Mutating a nanobody against the sulfurtransferase TusB

The nanobody in this study covers a surface of TusB, a sulfurtransferase from Desulfovibrionaceae, that runs across several β-strands, the neighbouring loops and parts of the helices. Exposed hydrophobic side chains lie there alongside aspartates and glutamates. All structures and all changes in binding described here come from computation, and none has been measured.

Target sequence: MEQVLVKVYGSITPADDALLRAAQSVAEEAVSLSGDMLLVSHEGIYFMMEDFLAAIKPCLRAGCEGRIDYIDVDEWTLTRYWIRDGIITHSTAGLNHVMDHSGH

Starting nanobody: EVQLVESGGGLVQAGGSLRLFCAASGFTISDYRPAWLRQAPGKRREWVALIYKDGTIYYADSVKDRFTISRDNAKNTVSLQMNSLKPEDTAIYFCARISHGAFALWGQGTQVTVSS

Here is the predicted structure of the unmutated complex.
Amino acid sequence: MEQVLVKVYGSITPADDALLRAAQSVAEEAVSLSGDMLLVSHEGIYFMMEDFLAAIKPCLRAGCEGRIDYIDVDEWTLTRYWIRDGIITHSTAGLNHVMDHSGH
Amino acid sequence: EVQLVESGGGLVQAGGSLRLFCAASGFTISDYRPAWLRQAPGKRREWVALIYKDGTIYYADSVKDRFTISRDNAKNTVSLQMNSLKPEDTAIYFCARISHGAFALWGQGTQVTVSS
Repeated sequence: MEQVLVKVYGSITPADDALLRAAQSVAEEAVSLSGDMLLVSHEGIYFMMEDFLAAIKPCLRAGCEGRIDYIDVDEWTLTRYWIRDGIITHSTAGLNHVMDHSGH
Repeated sequence: EVQLVESGGGLVQAGGSLRLFCAASGFTISDYRPAWLRQAPGKRREWVALIYKDGTIYYADSVKDRFTISRDNAKNTVSLQMNSLKPEDTAIYFCARISHGAFALWGQGTQVTVSS
């Protein structure tokens, strides 16, 4: 039985091939392009989030906007990453309340 | 200061065994989820083995039944026993401390080279 302990969902726009390739270098099967939007979708035991963010950061330009939600099912928390004007920020909150409103 | 230091890497023939050690300082390893990661030349870093807070252990499919992660709380260390080693296990191995499901800290790594 495969156990899901981590869920990661989000998007970044505008995305180019450089951003896609950087994201794929860490999370190959979790990312895709839909138009100019990079989509992130992963469920599993782990996601290399720190490596993922480090890989994409040099490819984020001014004007890049996005949000990536990292759900830790073991800790029952949500860490939300915002990308605004190419800059990444984040916050972490308890999952019970947030899950009711942003489960996808 | 918070630090993780890996040791025990080296050159070993295929089919052989090796034991890696990770010493934690500046924090108590049992308060966190320790893990081993690895990175082969030209490839992405991947997780290898994890211990969750409830003591449940997970392995990547590629190492399952060959590798064993363990924790020694008295010595504040984590180890990785690697048996039946294959050339594809060649990588730099990192000890890591997981925070909120992400790796927040890892060491410098220790090289493991498996010759055919």

Residues are numbered sequentially along each chain, without an antibody numbering scheme. In the starting model, the nanobody's R33 in CDR1 and K53 in CDR2 pair with acidic target residues, while its Y52 and Y58 in CDR2 lie against the target's L5. CDR3 and several framework residues complete the contact. Each trial mutates the nanobody and is compared with the baseline, meaning the best design so far.

Trial 1. Once Y58K/F103D is introduced, the predicted interaction with the target is undermined. In the baseline, Y58 hydrogen-bonds to the target's Q3 and packs against Q3, L5 and I45, while F103 in CDR3 rests on the target's Y46 and M48. The variant cannot be placed on the target with confidence, so its contacts are unknown. Putting charges where two rings meet largely nonpolar surface is a plausible cause, although the two mutations cannot be judged separately.

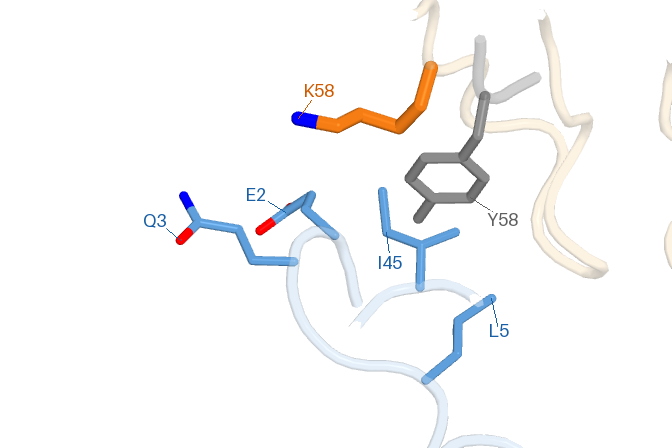
Y58K beside the target's Q3, L5 and I45, with the old side chain in gray, the new one in orange and target residues in blue. Only one of the repeated predictions is pictured each time, with dashes for its possible hydrogen bonds; only those that persist from model to model count as bonds in the text.

Trial 2. Predicted binding strength for the R33F/H100K/F103S variant is lower than for the baseline, and no reliable pose emerges. Phenylalanine cannot form the salt bridges that R33 makes with the target's D72 and E75. In CDR3, the H100 ring that touches the target's T92 gives way to a flexible cation, and serine offers little in place of the F103 ring. Any of these changes could contribute.

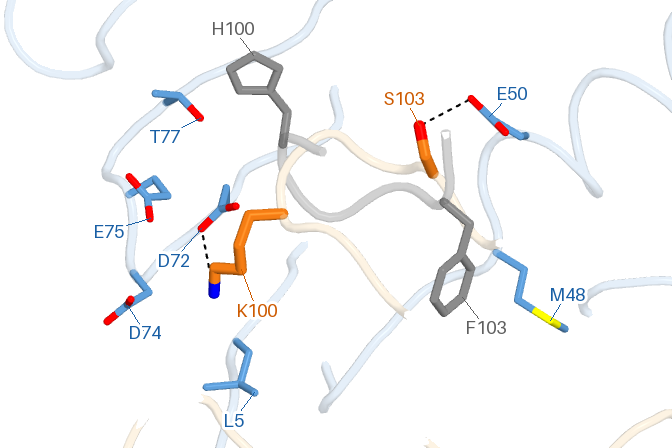
H100K and F103S, shown with target residues including M48, E50, D72, E75 and T77.

Trial 3. In the L50W/K53T/Y58Q variant, modelled recognition of the target is poorer than in the baseline. All three positions belong to CDR2. L50 only grazes the target's I45 and Y46, but that need not mean there is room for tryptophan. Threonine gives up the charge with which K53 pairs with the target's E75, and glutamine lacks the flat face of Y58. With the pose uncertain, these explanations remain conjecture.

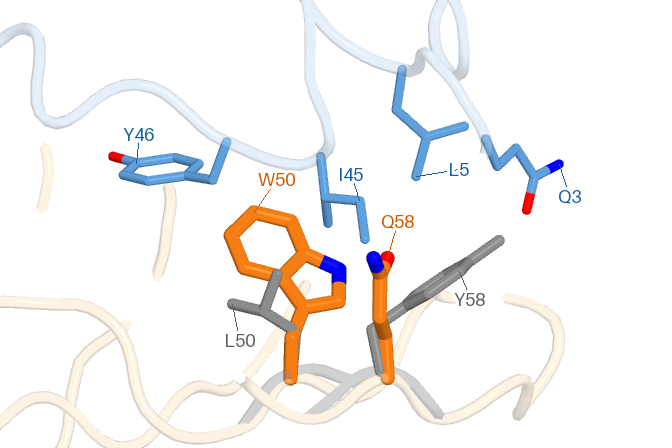
Y58Q and L50W near the target's Q3, L5, I45 and Y46, with the variant laid onto the earlier design's pose.

Trial 4. H100F/A104E is expected to weaken the complex with the target. Phenylalanine keeps a ring at the CDR3 position that meets the target's T92, though without the polar atoms of histidine. A104, further along the loop, lies just within reach of the target's E50, so a glutamate here may bring two negative charges together. That repulsion is only an inference, because the mutations come as a pair and yield no dependable structure.

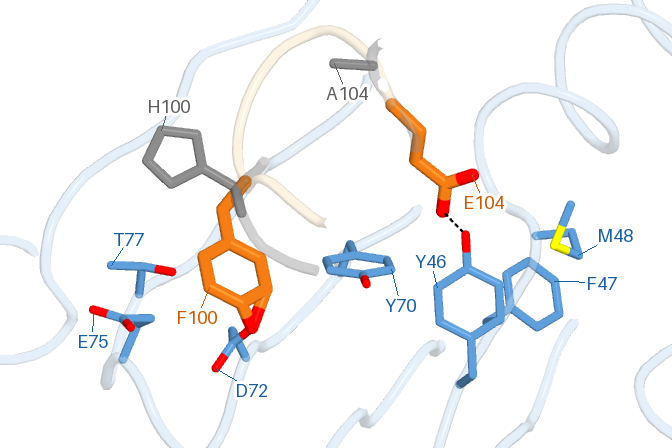
H100F and A104E, shown with target residues including Y46, M48, Y70, D72 and T77.

Trial 5. Once Y52M is made, the predicted interaction is preserved at about the baseline level. Methionine packs against the target's L5 and D74, as tyrosine does, but loses the hydrogen bond to the backbone of the target's I45. The salt bridge from the nanobody's R33 to the target's E75 also disappears. Packing therefore seems to matter more than the hydroxyl at position 52. With nothing gained, the baseline keeps its tyrosine.

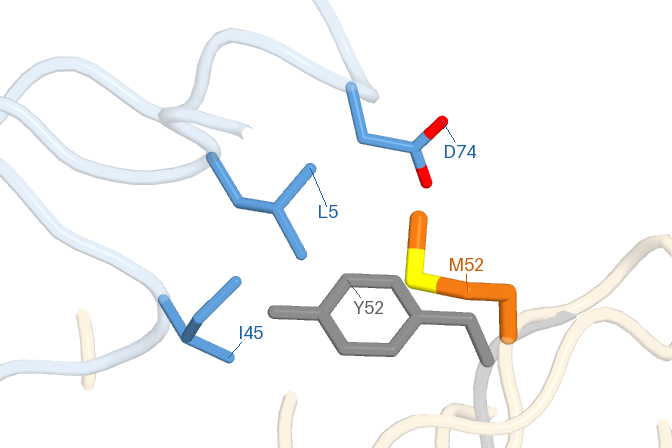
Y52M among the target's L5, I45 and D74.

Trial 6. Computed binding strength for the A104I variant is roughly level with the baseline. Isoleucine reaches the target's Y46, and its backbone hydrogen-bonds to the target's E50. Nearby, the nanobody's H100 gains packing on the target's E75 and its G101 gains a backbone hydrogen bond to the target's T79, while R33 loses its salt bridge with E75. The gains and the loss may offset each other, and the mutation is not retained.

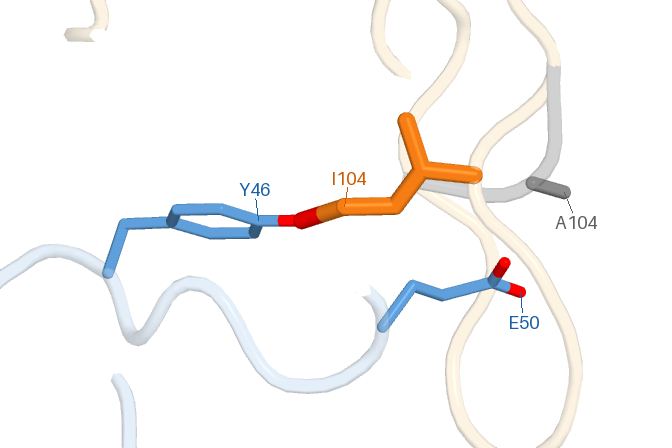
A104I next to the target's Y46 and E50.

Trial 7. In the R33K/G101Y variant, recognition of the target is predicted to be poorer than in the baseline, and the model finds no convincing placement. Lysine conserves the charge of R33 but lacks the broad guanidinium group that suits pairing with both D72 and E75 of the target. G101 in CDR3 comes close enough to hydrogen-bond through its backbone to the target's Y70 and D72. A tyrosine could obstruct that approach, though either mutation may be responsible.

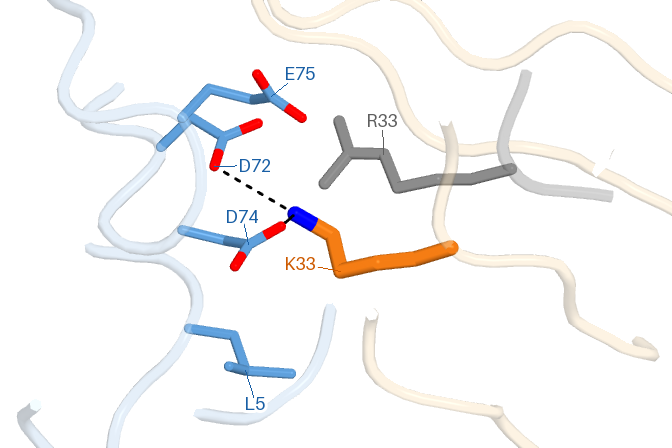
R33K facing the target's D72, D74 and E75.

Trial 8. R33Y/Y52M/G101F is expected to weaken the complex, whose geometry becomes uncertain. Y52M is tolerated alone in trial 5, which directs suspicion to the other two mutations. One removes the positive charge facing the target's D72 and E75, and the other places a large ring where the CDR3 backbone meets the target. Since positions 33 and 101 again change together, their effects cannot be told apart.

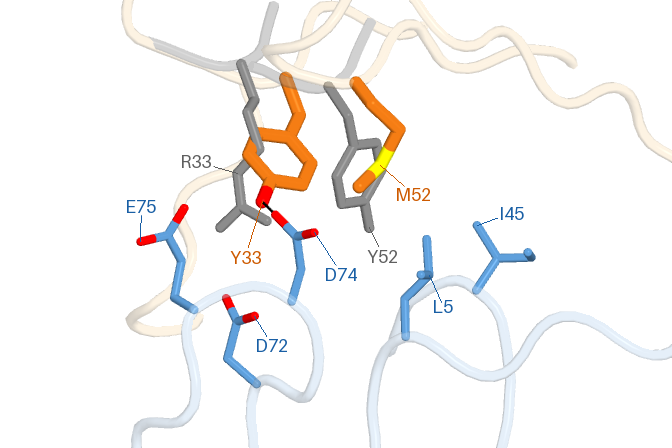
Y52M and R33Y near the target's L5, I45, D72, D74 and E75.

Trial 9. Once A104K is made, the modelled interaction stays much as it is in the baseline. Lysine turns a marginal contact with the target's E50 into a salt bridge. Such a pair can be worth little if the cost of shedding water and ordering a long side chain cancels the attraction. Neither isoleucine nor lysine improves on alanine here, and A104 remains.

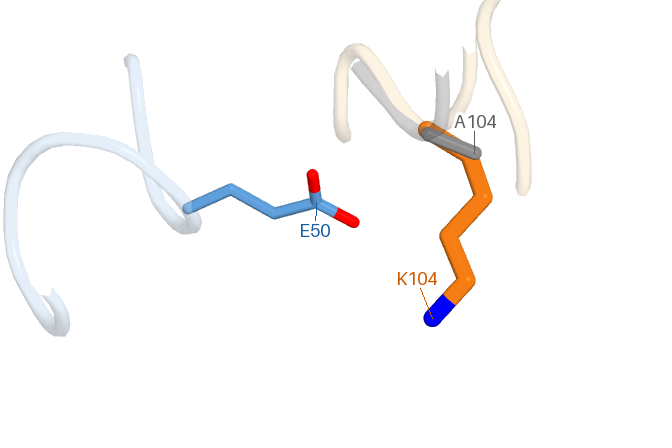
A104K beside the target's E50.

Trial 10. Predicted binding strength for the Y58N variant falls below that of the baseline. This single mutation is enough to leave the pose unresolved. Asparagine can form hydrogen bonds, but it is probably too short and polar to replace a tyrosine that both bonds to the target's Q3 and covers its L5 and I45.

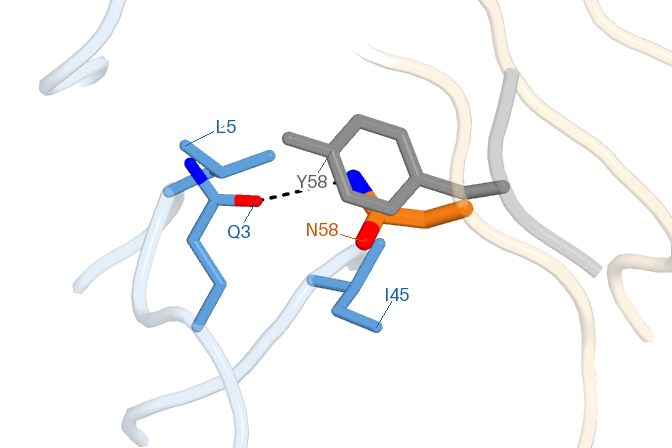
Y58N with the target's Q3, L5 and I45.

Trial 11. In the Y58H/G101L/A102F variant, computed recognition of the target is poorer than in the baseline. Histidine offers the target's Q3, L5 and I45 a smaller, more polar ring. The other mutations add bulk at adjacent CDR3 positions, where G101 bonds through its backbone and A102 brushes the target's M49 and Y70. Crowding is a reasonable guess, but there is no trustworthy pose against which to check it.

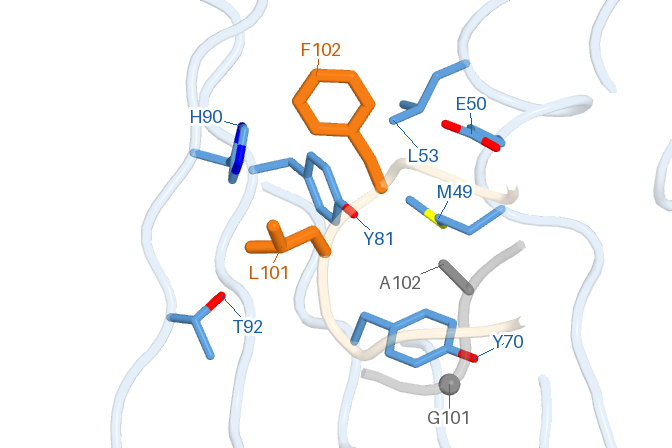
G101L and A102F near the target's M49, E50, Y70 and Y81, with the variant laid onto the earlier design's pose.

Trial 12. Y58I is expected to weaken the complex, and again no binding mode can be assigned with confidence. Isoleucine is hydrophobic, like the target's L5 and I45, but it is branched and has no hydroxyl to offer the target's Q3. Taken with Y58N, this suggests that neither polarity nor hydrophobicity alone suffices at position 58. Tyrosine supplies both, along with length and a flat face.

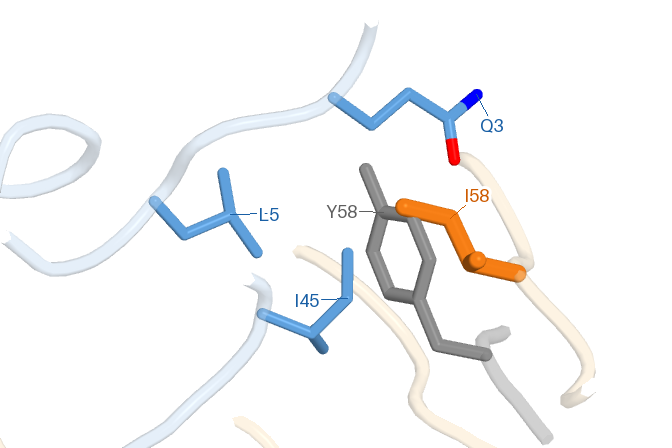
Y58I with the target's Q3, L5 and I45.

Trial 13. Once K53R/A102G is introduced, the predicted interaction is greatly strengthened. G102 makes a backbone hydrogen bond to the target's Y46, whereas alanine only skims the target's M49 and Y70. Removing the methyl group may let CDR3 adopt a better-fitting conformation. R53 makes only faint contact with the target's D74 and E75 in place of the lysine's salt bridge, so its contacts do not explain the gain. Neither mutation is tested alone, and both enter the new baseline.

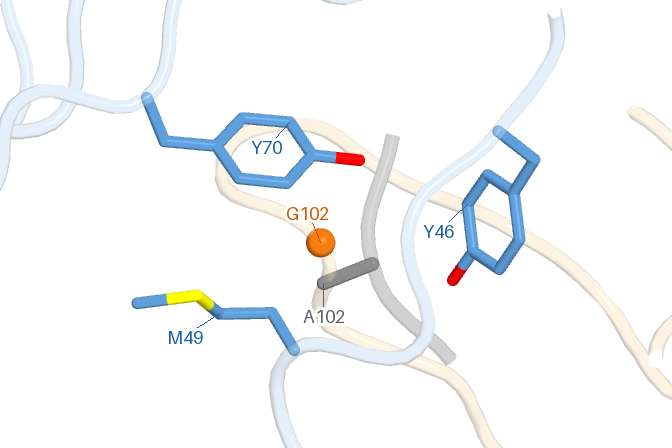
A102G near the target's Y46, M49 and Y70.

Trial 14. Modelled binding strength for the H100Y variant is higher than for the baseline. Histidine at this stage packs against the target's T77 and T92, and tyrosine keeps both contacts while extending to the target's E75. Elsewhere, the nanobody's R53 gains packing on the target's D74, and its W106 on the target's E50. A larger ring with a polar tip appears to suit this partly polar surface. The phenylalanine of trial 4 is no fair comparison, since it accompanies A104E in an earlier design. H100Y is carried forward.

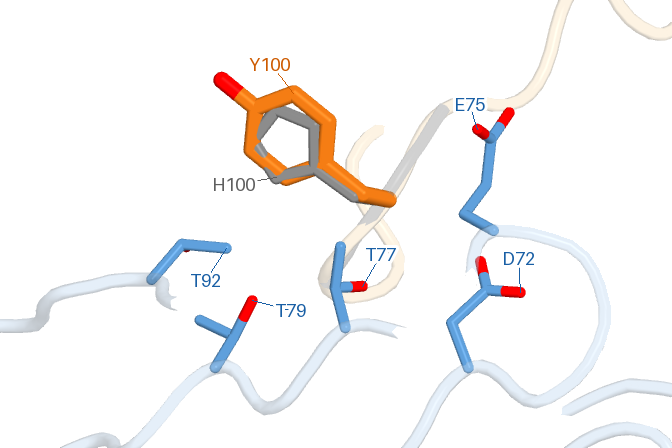
H100Y beside the target's E75, T77, T79 and T92.

Trial 15. In the R53K/Y100H/F103S variant, predicted recognition is far poorer than in the baseline. Lysine keeps the salt bridge that R53 now makes with the target's E75, but loses its packing on D74 and E75 and the backbone hydrogen bond to D74. Histidine retains only the target's T92 from the three contacts of Y100. F103, which in this baseline lies against the target's H90, becomes a serine that scarcely reaches the target's E50. Contact thins at all three positions, and the loss may be shared among them.

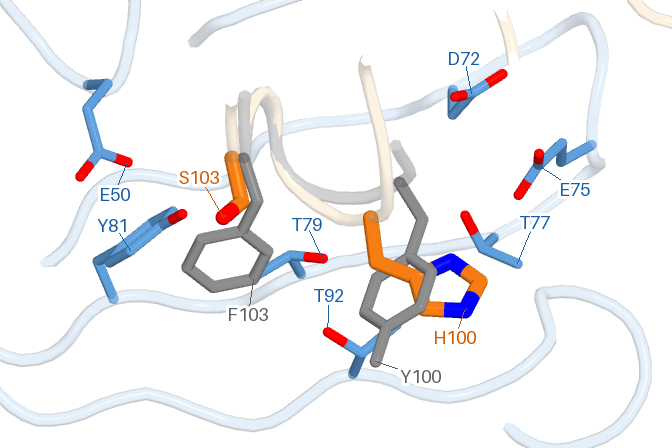
Y100H and F103S, shown with target residues including E50, E75, T77, Y81 and T92.

Trial 16. F103A is expected to weaken the complex severely. The packing against the target's H90 is lost, and alanine makes only a slight contact with the target's E50. Although the nanobody's G101 gains a backbone hydrogen bond to the target's T79, three more distant contacts go: packing of R33 on the target's E75, packing of R53 on its D74, and a salt bridge from framework R44 to its E29. In this particular CDR3 sequence, the ring may help to seat the whole nanobody.

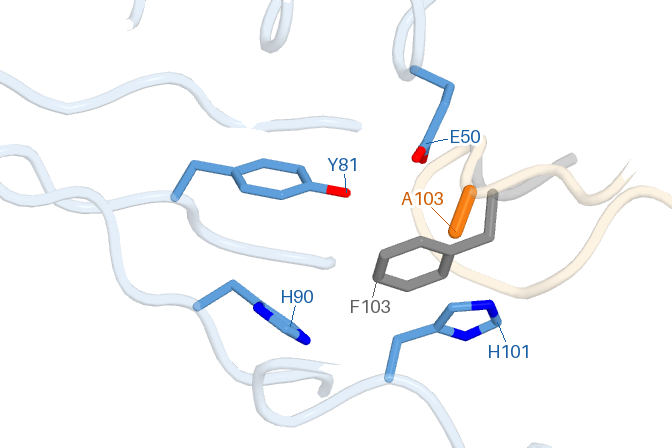
F103A near the target's E50, Y81 and H90.

Trial 17. Once R53L/Y58N/I98A is introduced, the predicted interaction is badly undermined and no credible pose remains. Leucine removes the positive charge beside the target's D74 and E75, and alanine shortens the CDR3 side chain that packs against the target's Y46. Y58N is already unfavorable alone in trial 10, so this result says little about the separate costs of the other two.

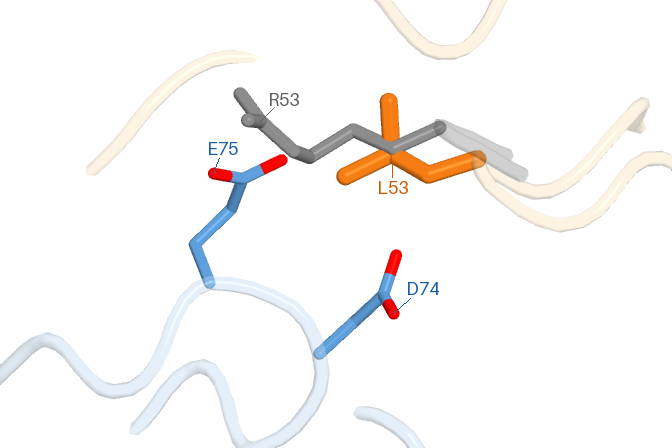
R53L beside the target's D74 and E75.

Trial 18. Computed binding strength for the D54S/S99G/F103A variant is higher than for the baseline. In CDR2, D54 has no persistent target contact, and serine only grazes the target's D74. In CDR3, glycine gives up the faint contact of S99 with the target's D72, and A103 trades packing on H90 for light contact with the target's E50 and Y81. As in trial 16, the nanobody's G101 gains a backbone hydrogen bond to the target's T79 and its R53 loses packing on D74. These contacts do not account for the improvement. Because F103A alone is strongly unfavorable on the same baseline, D54S, S99G or both must reverse the outcome. Serine may relieve repulsion near the target's acidic loop, and glycine may let CDR3 settle without the ring. All three mutations pass into the baseline.

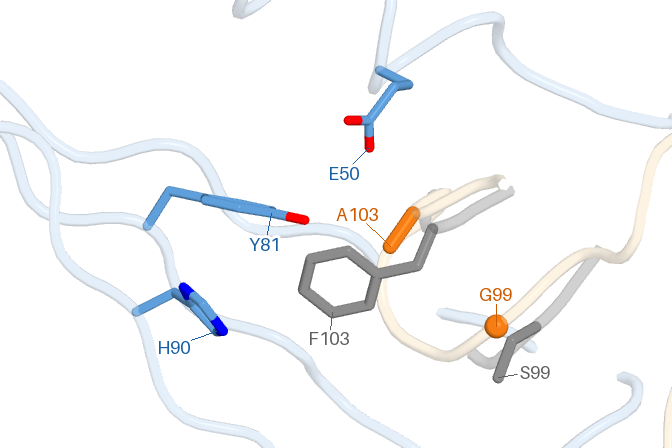
F103A and S99G, shown with the target's E50, Y81 and H90.

Trial 19. In the Y52F/S54F/A103P variant, modelled recognition is far poorer than in the baseline, and the nanobody cannot be reliably positioned. Y52F removes the hydroxyl that bonds to the backbone of the target's I45, but methionine does without that bond in trial 5. A bulky ring at position 54 beside the target's D74, or a proline restricting the CDR3 backbone, may be the greater problem. The trial does not distinguish among them.

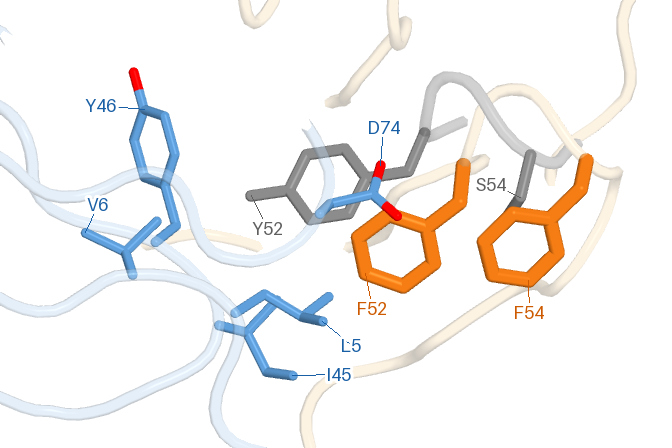
Y52F and S54F near the target's L5, I45, Y46 and D74.

The best design overall is that of trial 18, which carries K53R/D54S/S99G/H100Y/A102G/F103A. It is predicted to bind far better than the starting nanobody, and its interface is modelled with confidence.

Final nanobody: EVQLVESGGGLVQAGGSLRLFCAASGFTISDYRPAWLRQAPGKRREWVALIYRSGTIYYADSVKDRFTISRDNAKNTVSLQMNSLKPEDTAIYFCARIGYGGAALWGQGTQVTVSS

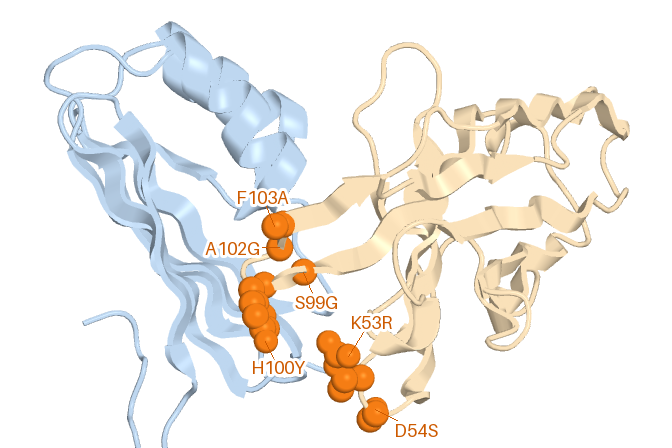
The whole final complex, with the target in pale blue, the nanobody in pale orange and side chains that differ from the start as orange spheres.

For this target, the predictions favor positive charge opposite the acidic D72, D74 and E75, supplied by the nanobody's R33 and R53. They favor tyrosine at nanobody position 58, covering the target's Q3, L5 and I45, and a side chain at 52 that packs on L5, whether tyrosine or methionine. The target's Y46 and M48 are covered by the nanobody's L37, R45, W47, L50 and I98, while its framework R44 and R45 pair with the target's E29 and D51, respectively. None of these supporting residues is tested individually.

In CDR3, the predictions favor tyrosine at 100 against the target's E75, T77 and T92, surrounded by small residues. Glycines at 101 and 102 offer backbone hydrogen bonds to the target's T79, Y81 and Y46, and neither isoleucine nor lysine at 104 brings a gain. The changes to avoid are replacing Y58 and, on the weaker evidence of combined mutations, replacing R33, removing the charge at 53, or adding bulk at 101 and 102. Removing the ring at 103 is favored only in the company of D54S/S99G, so that position has to be chosen together with the rest of the sequence.